A minibinder for universal stress protein G from Planctomycetia

Target sequence: MKNWFMNKKVLVPVDFSEESMKAVDDAIEMADTNELVHVVHVAPDLDVTTPGVVWESISEDVQREHVLKTFAKTFASPKYDGVSYHVAFGDAGRGIVKHAEQIDADVIVMPSHGRAGFRRLLLGSVAERVLRLAHLPVLVLRH

Starting binder, 63 residues: MKFSDPPYYLDGDLEELIEELIDTIGEGEVYRFPATYRDILLRVTLFRPNGKIFIILFNLDKQ

Backbone model:
Amino acid sequence: MKNWFMNKKVLVPVDFSEESMKAVDDAIEMADTNELVHVVHVAPDLDVTTPGVVWESISEDVQREHVLKTFAKTFASPKYDGVSYHVAFGDAGRGIVKHAEQIDADVIVMPSHGRAGFRRLLLGSVAERVLRLAHLPVLVLRH
Amino acid sequence: MKFSDPPYYLDGDLEELIEELIDTIGEGEVYRFPATYRDILLRVTLFRPNGKIFIILFNLDKQ
């Protein structure tokens, strides 16, 4: 396992689903060191035309702080020491690929939908969009 | 390798082919093949290094 990812920087997108959380754990297991593991959450852009959005506005900075606090709670265990956490905004697929390029990642780890009563591998729409846009490998893990 | 070629190589069948290969792939075996998935030309690599199945998808149109 480590031979395949020796010194490889790994980007793991999360939406805080159980599957995405498991993908982070898998990335830590396969990476040489946690310092090579990068976690990103892509939050949607705020739409000021949405009813109920106040003019004193939720800024990207406020949203970023909220997500970072969520990361701190979610990944509190010492087993995550050394992992980097990032917040991006916009379209999830584009945001993932753009961030992978910004950090010079070697691989993007995406969760797999294992089963839904049939034995098909199912890639979600975000994973498919990442595949269309990325010029780096996408890893899907099954158990 | 225990197989010379996968049984299917068509868009829409890639998911089924992967599930078949997952069922048969042993430790230390590697399958690598081109495929089309949703009009994306991919290189697919499957292997099982420690009981987990690794599926690596590489978009050949982005090389």
């Amino acid at each position: 396992m480590k031979n395949w990812f020796m010194n490889k920087k790994v980007l793991v997108p999360v939406d805080f689903s159980e599957e995405s959380m498991k993908a982070v754990d898998d990335a830590i297991e396969m990476a040489d060191t946690n310092e090579l593991v990068h976690v990103v959450h892509v939050a949607p852009d705020l739409d000021v035309t949405t009813p109920g959005v106040v003019w004193e506005s939720i800024s990207e900075d406020v949203q970023r702080e909220h997500v970072l606090k969520t990361f701190a709670k979610t990944f509190a265990s010492p087993k995550y020491d050394g992992v980097s956490y990032h917040v991006a905004f916009g379209d999830a697929g584009r945001g993932i690929v753009k961030h992978a390029e910004q950090i010079d990642a070697d691989v993007i780890v995406m969760p797999s939908h294992g089963r839904a009563g049939f034995r098909r591998l199912l890639l979600g729409s975000v994973a498919e969009r990442v595949l269309r846009l990325a010029h780096l490998p996408v890893l899907v893990l099954r158990h | 390798m225990k197989f010379s070629d996968p049984p299917y190589y068509l868009d829409g069948d890639l998911e089924e082919l992967i599930e078949e290969l997952i069922d048969t792939i042993g430790e230390g075996e590697v399958y690598r093949f081109p495929a089309t998935y949703r009009d994306i030309l991919l290189r697919v690599t499957l292997f099982r290094p420690n009981g987990k199945i690794f599926i690596i998808l590489f978009n050949l149109d982005k090389q």

The site centers on the target's last strand, Val138 to Arg142, which pairs with the binder's fourth strand through backbone hydrogen bonds. The target's Trp4 and Phe5 lie to one side, and Leu121, Leu123 and the helix bearing Glu128, Leu131 and Arg132 to the other. All structures and binding outcomes here are computed, and none is measured. Each variant mutates the template, meaning the best binder so far, and is compared with it.

The first variant changes isoleucine 22 to leucine, phenylalanine 54 to asparagine and lysine 62 to leucine. The old residues rest, respectively, on the target's Arg142, its Phe5, Leu139 and Leu141, and its Leu133 to His135. The binder's predicted hold on the target is weaker. Asn54 keeps only Leu139, and both new leucines merely graze the target. A small polar group probably covers the hydrophobic patch less well than a ring.

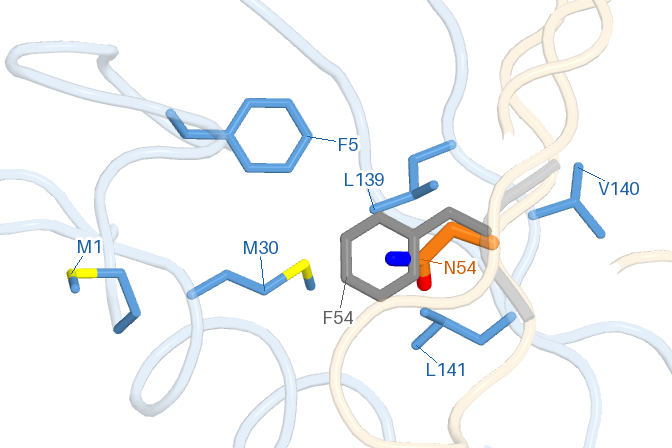
Phenylalanine 54 to asparagine near the target's Phe5, Leu139 and Leu141, with the old side chain gray, the new one orange and target residues blue. These views use one predicted model apiece and draw its polar contacts as dashes; only those that persist from model to model count as bonds in the text.

Next come glutamate 16 to methionine, asparagine 50 to glutamine and leucine 57 to valine. Glu16 grazes the target's Arg120, Asn50 meets its Met1, and Leu57 touches its Leu131 while pairing with its Val138. Computed binding is lower. Val57 keeps both contacts, but the binder shifts, and its Ile40 and Ile55 lose their packing on Leu131 and Val140. The shorter side chain may support its neighbors less well.

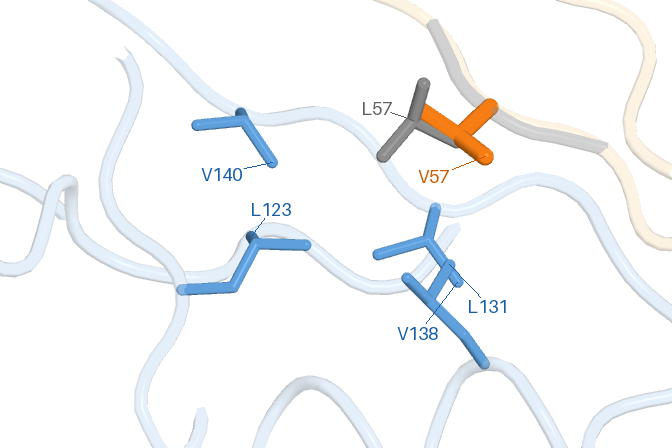
Leucine 57 to valine beside the target's Leu131, Val138 and Val140.

Arginine 38 to lysine is paired with isoleucine 55 to phenylalanine. Arg38 forms a salt bridge with the target's Glu128 and a backbone hydrogen bond to its Arg132, while Ile55 pairs with and lies against its Val140. Predicted affinity stays about level, and the template stands. Lys38 keeps the salt bridge. Phe55 reaches the target's Leu121 and Arg142, but other contacts with Arg142 disappear, so gains may offset losses.

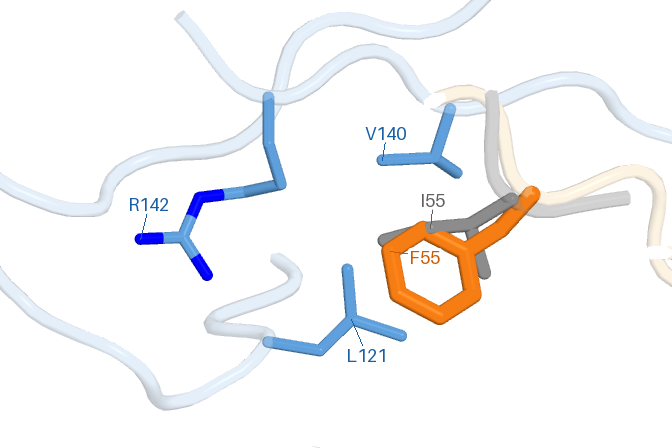
Isoleucine 55 to phenylalanine among the target's Leu121, Val140 and Arg142.

Another variant combines isoleucine 40 to alanine, lysine 52 to glutamate and isoleucine 56 to asparagine. Ile40 covers the target's Leu131 and Arg132, Lys52 bridges to its Asp26 and Glu29 and touches His143, and Ile56 meets its Trp4. These mutations produce a predicted loss in binding. Ala40 loses contact, Glu52 forms no salt bridges, and Asn56 trades Trp4 for Leu139. Lost hydrophobic surface and an acid facing acids could both contribute.

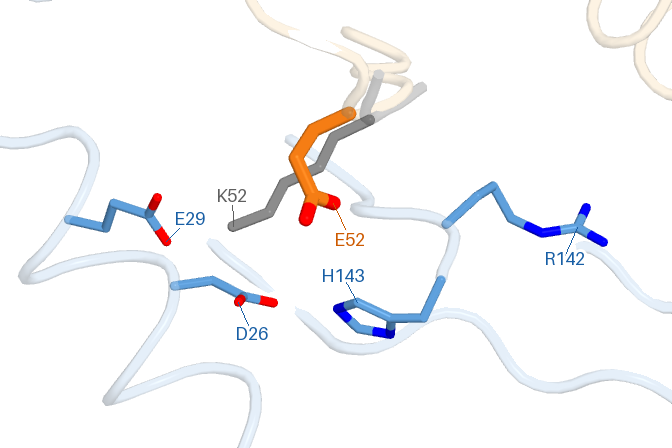
Lysine 52 to glutamate near the target's Asp26, Glu29 and His143.

Leucine 42 to arginine and leucine 57 to methionine both sit at the target's Leu131, which Leu42 grazes and Leu57 presses against. Given these, the binder will likely bind far worse. Both new residues touch Leu131, Arg42 also bonding to its backbone, but the binder moves and loses packing at its positions 40, 54 and 55. Longer side chains, one charged, may fit poorly in this hydrophobic cluster.

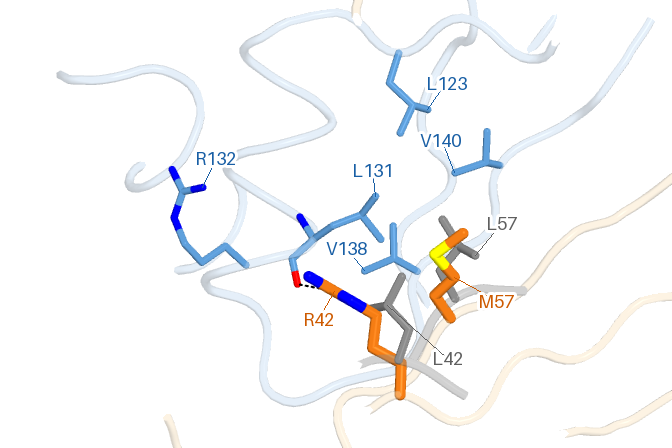
Leucine 57 to methionine and leucine 42 to arginine around the target's Leu131, Val138 and Val140.

Phenylalanine 47 to tryptophan, isoleucine 55 to tryptophan and leucine 57 to valine replace residues lying on the target's Trp4, Val140 and Leu131, respectively. In the model, they severely impair binding. Trp47 now meets the target's Met1, Trp55 its Met30, and Val57 its Trp4 and Leu139. The backbone bonds from binder positions 53, 55 and 57 all vanish, suggesting that the added bulk disrupts strand pairing.

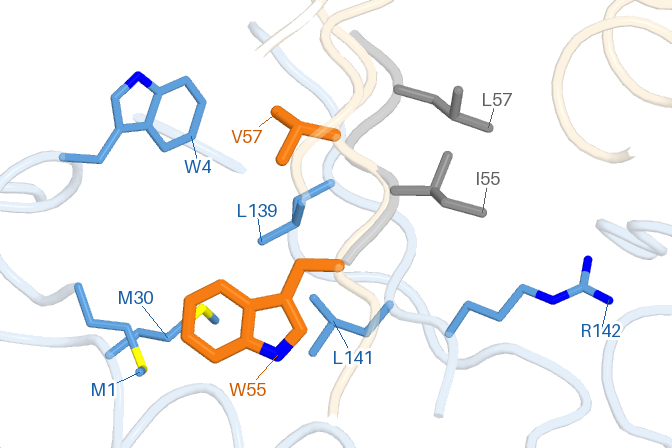
Isoleucine 55 to tryptophan and leucine 57 to valine near the target's Trp4, Met30 and Leu139, with the old binder laid onto the new pose.

With tyrosine 37 to leucine and leucine 42 to methionine, the old residues lie on the target's Leu123 and lightly against its Leu131. The modelled hold is weaker. Met42 gains firmer contact with Leu131, but Leu37 only brushes Leu123 and Leu131. The ring's reach may matter more than the added packing.

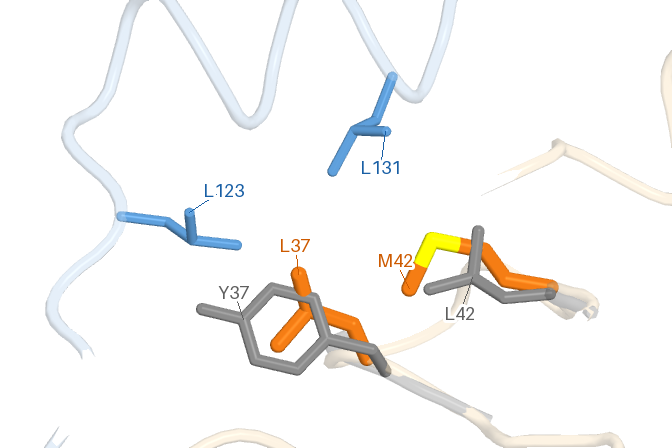
Tyrosine 37 to leucine and leucine 42 to methionine by the target's Leu123 and Leu131.

Phenylalanine 47 to methionine accompanies lysine 52 to isoleucine. Phe47 rests on the target's Trp4, and Lys52 reaches its Asp26, Glu29 and His143. Predicted binding is higher, and this variant becomes the template. The binder shifts, Met47 keeps Trp4, and Ile52 gives up the salt bridges to lie on the target's Leu141 and His143. Covering Leu141 may be worth more than those charge pairs, though Met47 could share the credit.

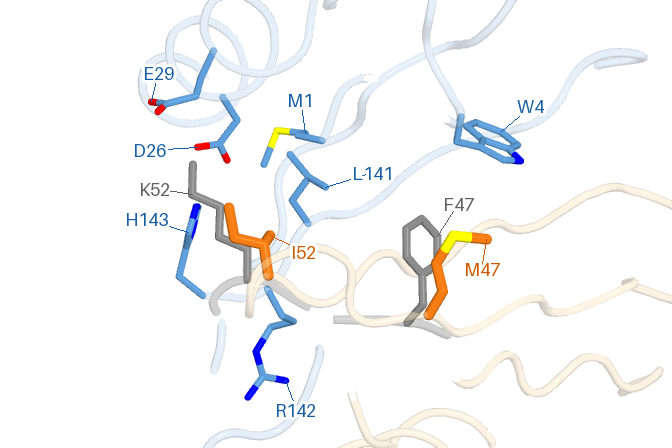
Lysine 52 to isoleucine and phenylalanine 47 to methionine near the target's Trp4, Leu141 and His143.

Then come asparagine 50 to glutamate, isoleucine 53 to phenylalanine and isoleucine 55 to leucine. Asn50 now skims the target's Met1, Ile53 pairs with its Arg142, and Ile55 touches its Leu121 and Val140. Expected affinity falls. Glu50 bonds to Met1's backbone and the pairing survives, but Leu55 loses Leu121. Replacing two beta-branched residues, which favor strands, may also carry a cost.

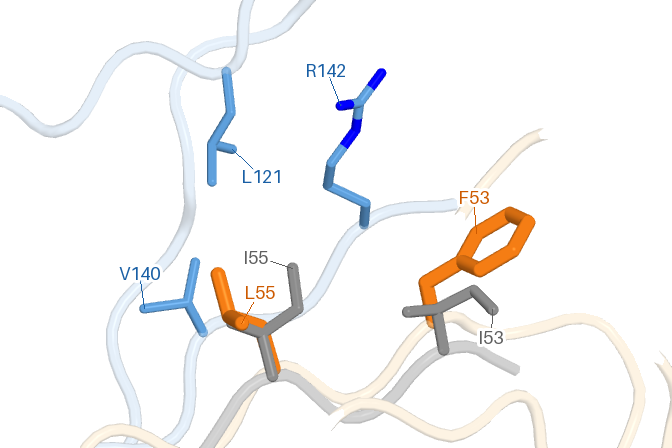
Isoleucine 55 to leucine and isoleucine 53 to phenylalanine at the target's Leu121, Val140 and Arg142.

Isoleucine 52 to threonine and glutamine 63 to methionine alter a residue on the target's Leu141 and His143 and one skimming its His135. They produce essentially no net change in predicted binding, so the template stays. Met63 has no lasting contact. Thr52 keeps both partners, suggesting that a compact, branched side chain suffices.

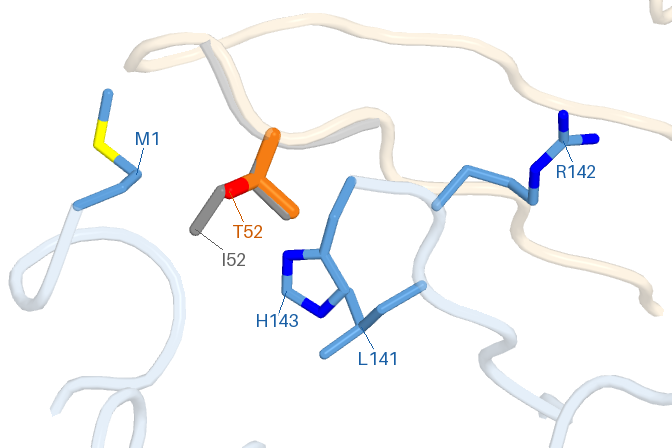
Isoleucine 52 to threonine against the target's Leu141 and His143.

Arginine 38 to aspartate and isoleucine 52 to lysine replace the partners of the target's Glu128 and of its Leu141 and His143. So altered, the binder is expected to bind worse. Asp38 bridges to the target's Arg132 but sits near the like-charged Glu128. Lys52 regains its salt bridges and leaves Leu141 and His143, again hinting that packing is worth more there.

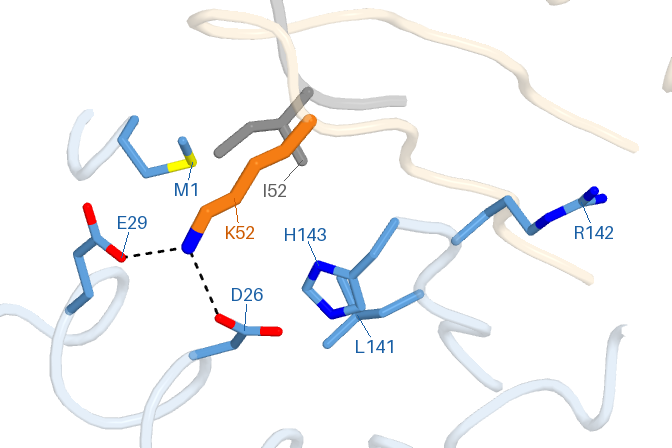
Isoleucine 52 to lysine near the target's Asp26, Glu29 and Leu141.

Tyrosine 37 to arginine is joined by leucine 42 to methionine. Tyr37 now lies on the target's Leu123 and Glu128, and Leu42 brushes its Leu131. The pair sharply impairs predicted binding, and no reliable complex emerges, leaving no contacts to interpret. Met42 appeared earlier with a smaller loss, which casts suspicion on Arg37, although the template differed.

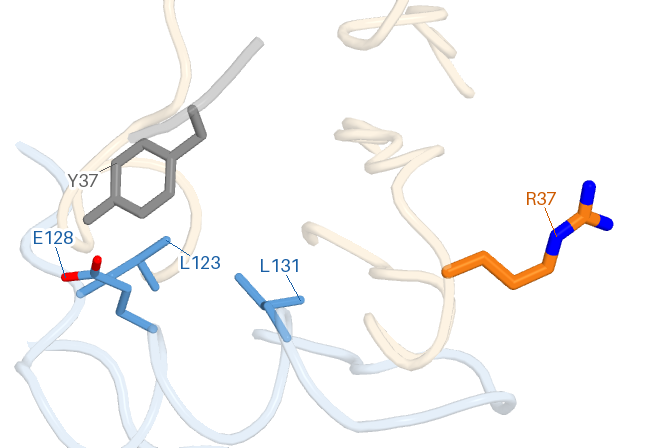
Tyrosine 37 to arginine near the target's Leu123 and Glu128, with the variant laid onto the earlier design's pose.

Glutamate 19 to aspartate, asparagine 50 to methionine and phenylalanine 54 to glycine come together. Glu19 meets the target's Arg119 and Arg142, Asn50 skims its Met1, and Phe54 covers its Phe5, Leu139 and Leu141. The predicted hold is weaker. Asp19 keeps its contacts and Met50 finds the target's Met30, but Gly54 leaves the hydrophobic patch nearly bare, the likeliest cause.

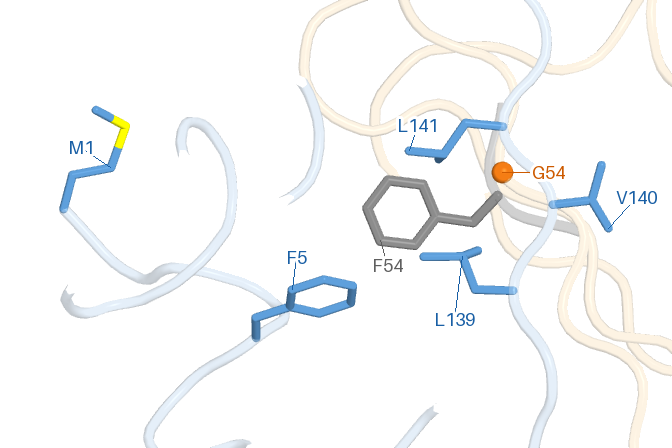
Phenylalanine 54 to glycine over the target's Phe5, Leu139 and Leu141.

Another set is isoleucine 18 to valine, proline 49 to alanine and isoleucine 56 to phenylalanine. Ile18 now grazes the target's Leu121, Pro49 has no regular partner, and Ile56 touches its Trp4. Computed binding is higher, and all three enter the template. Val18 and Ala49 make only glancing contact, while Phe56 spans the target's Trp4, Phe5 and Leu139. The binder's Tyr37 gains a bond to the backbone of Leu123, and its Asp39 a salt bridge to Arg132. Broader hydrophobic coverage is a plausible but unisolated cause.

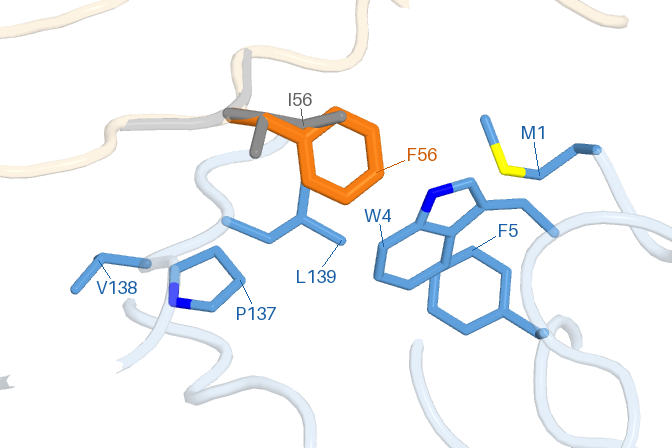
Isoleucine 56 to phenylalanine among the target's Trp4, Phe5 and Leu139.

Phenylalanine 54 to tyrosine is combined with lysine 62 to asparagine. Phe54 now reaches the target's Met1, Phe5, Met30, Leu139 and Leu141, and Lys62 lies along its Leu133 to His135. Modelled affinity stays about level, and neither is kept. Tyr54 retains only the leucines, while Asn62 bonds to the target's backbone at Arg132 and Ala134, perhaps compensating.

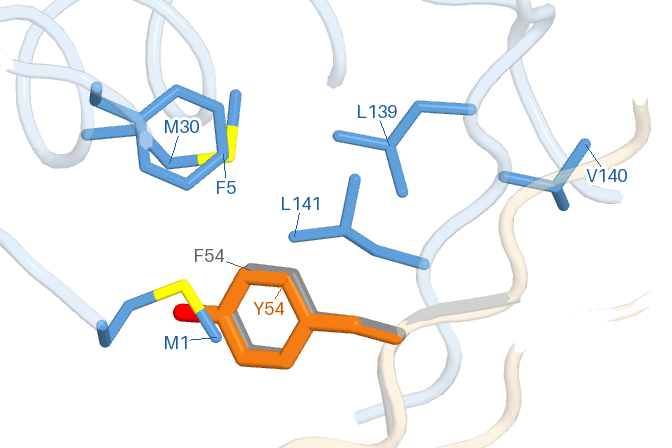
Phenylalanine 54 to tyrosine by the target's Phe5, Met30, Leu139 and Leu141.

Phenylalanine 54 to tyrosine and lysine 62 to asparagine recur with phenylalanine 58 to tryptophan, where Phe58 rests on the target's Leu136 and Pro137. They produce no appreciable change in predicted binding, and the template remains. Trp58 keeps only Pro137, and the similar result without it suggests that the larger ring adds little.

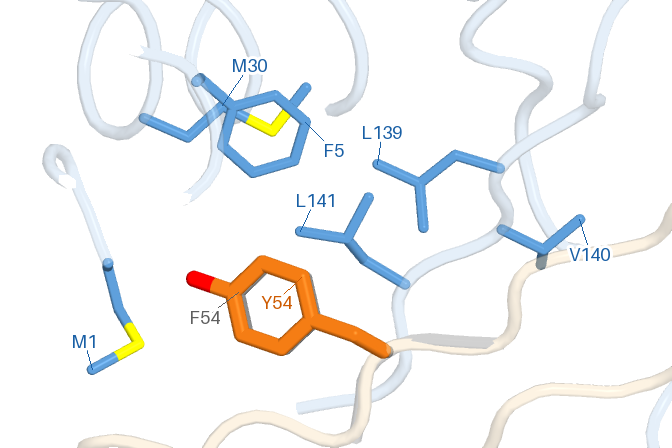
Phenylalanine 54 to tyrosine near the target's Met1, Leu139 and Leu141.

Phenylalanine 56 to tyrosine, leucine 57 to glutamine and lysine 62 to glutamate replace contacts with the target's Trp4, Phe5 and Leu139, its Leu131 and Val138, and its Leu133 to His135. This binder will likely bind far worse. The model finds no dependable placement, so contacts offer no explanation, though polar groups in the hydrophobic center are a reasonable suspect.

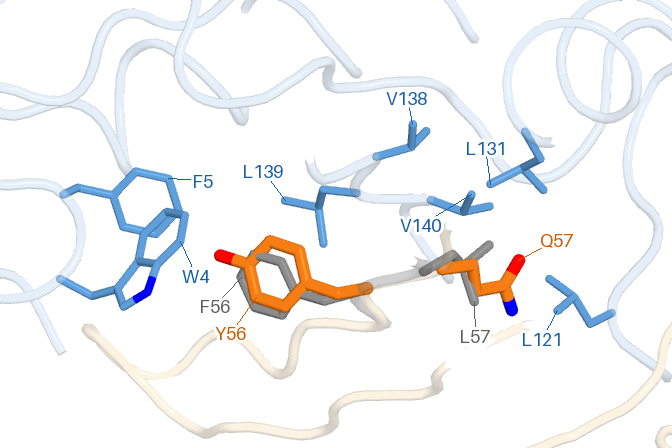
Leucine 57 to glutamine and phenylalanine 56 to tyrosine near the target's Trp4, Leu131 and Leu139.

Arginine 38 to glutamate, phenylalanine 56 to leucine and lysine 62 to asparagine alter the partners of the target's Glu128, its Trp4, Phe5 and Leu139, and its Leu133 to His135. They have little effect on computed binding and are not adopted. Glu38 sits near the like-charged Glu128 but bonds through its backbone to Arg132. Leu56 lies on the target's Pro137 and Leu139, and Asn62 repeats its backbone bonds. Unless those bonds mask a loss, neither Arg38 nor Phe56 seems essential.

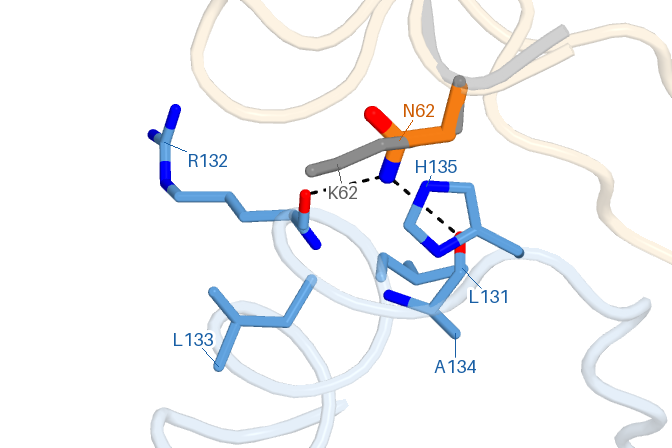
Lysine 62 to asparagine beside the target's Arg132, Ala134 and His135.

The best design carries Val18, Met47, Ala49, Ile52 and Phe56. It is predicted to bind far better than the starting binder, through a confidently modelled interface.

Final sequence: MKFSDPPYYLDGDLEELVEELIDTIGEGEVYRFPATYRDILLRVTLMRANGIIFIFLFNLDKQ

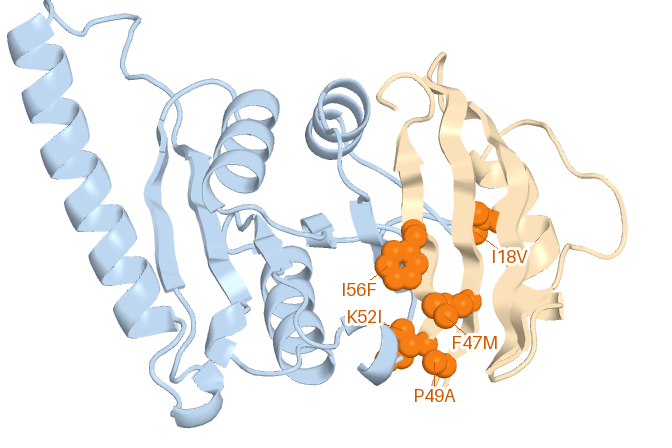
The final complex, with the target pale blue, the binder pale orange and side chains that differ from the start as orange spheres.

The predictions favor a binder whose positions 53, 55 and 57 pair with the target's Arg142, Val140 and Val138, flanked by hydrophobic side chains. On one face, they favor an aromatic ring at binder position 54, phenylalanine or leucine at 56, and isoleucine or threonine at 52, covering the target's Leu139, Leu141 and their neighbors. On the other, they favor the binder's Ile40, Leu42 and Leu57 around the target's Leu131, Ile55 or Phe55 toward its Leu121, and Tyr37 on its Leu123. The edges look more forgiving, accepting either charge at binder position 38 in some combinations, tryptophan at 58 and asparagine at 62.

Because mutations always came in groups, the cautions are inferences too. The predictions argue against shrinking binder position 54, tryptophan at 55, small polar residues at 56, and the substitutions tried at 37, 42 and 57. They also suggest not giving up packing on the target's Leu141 to reach its Asp26 and Glu29.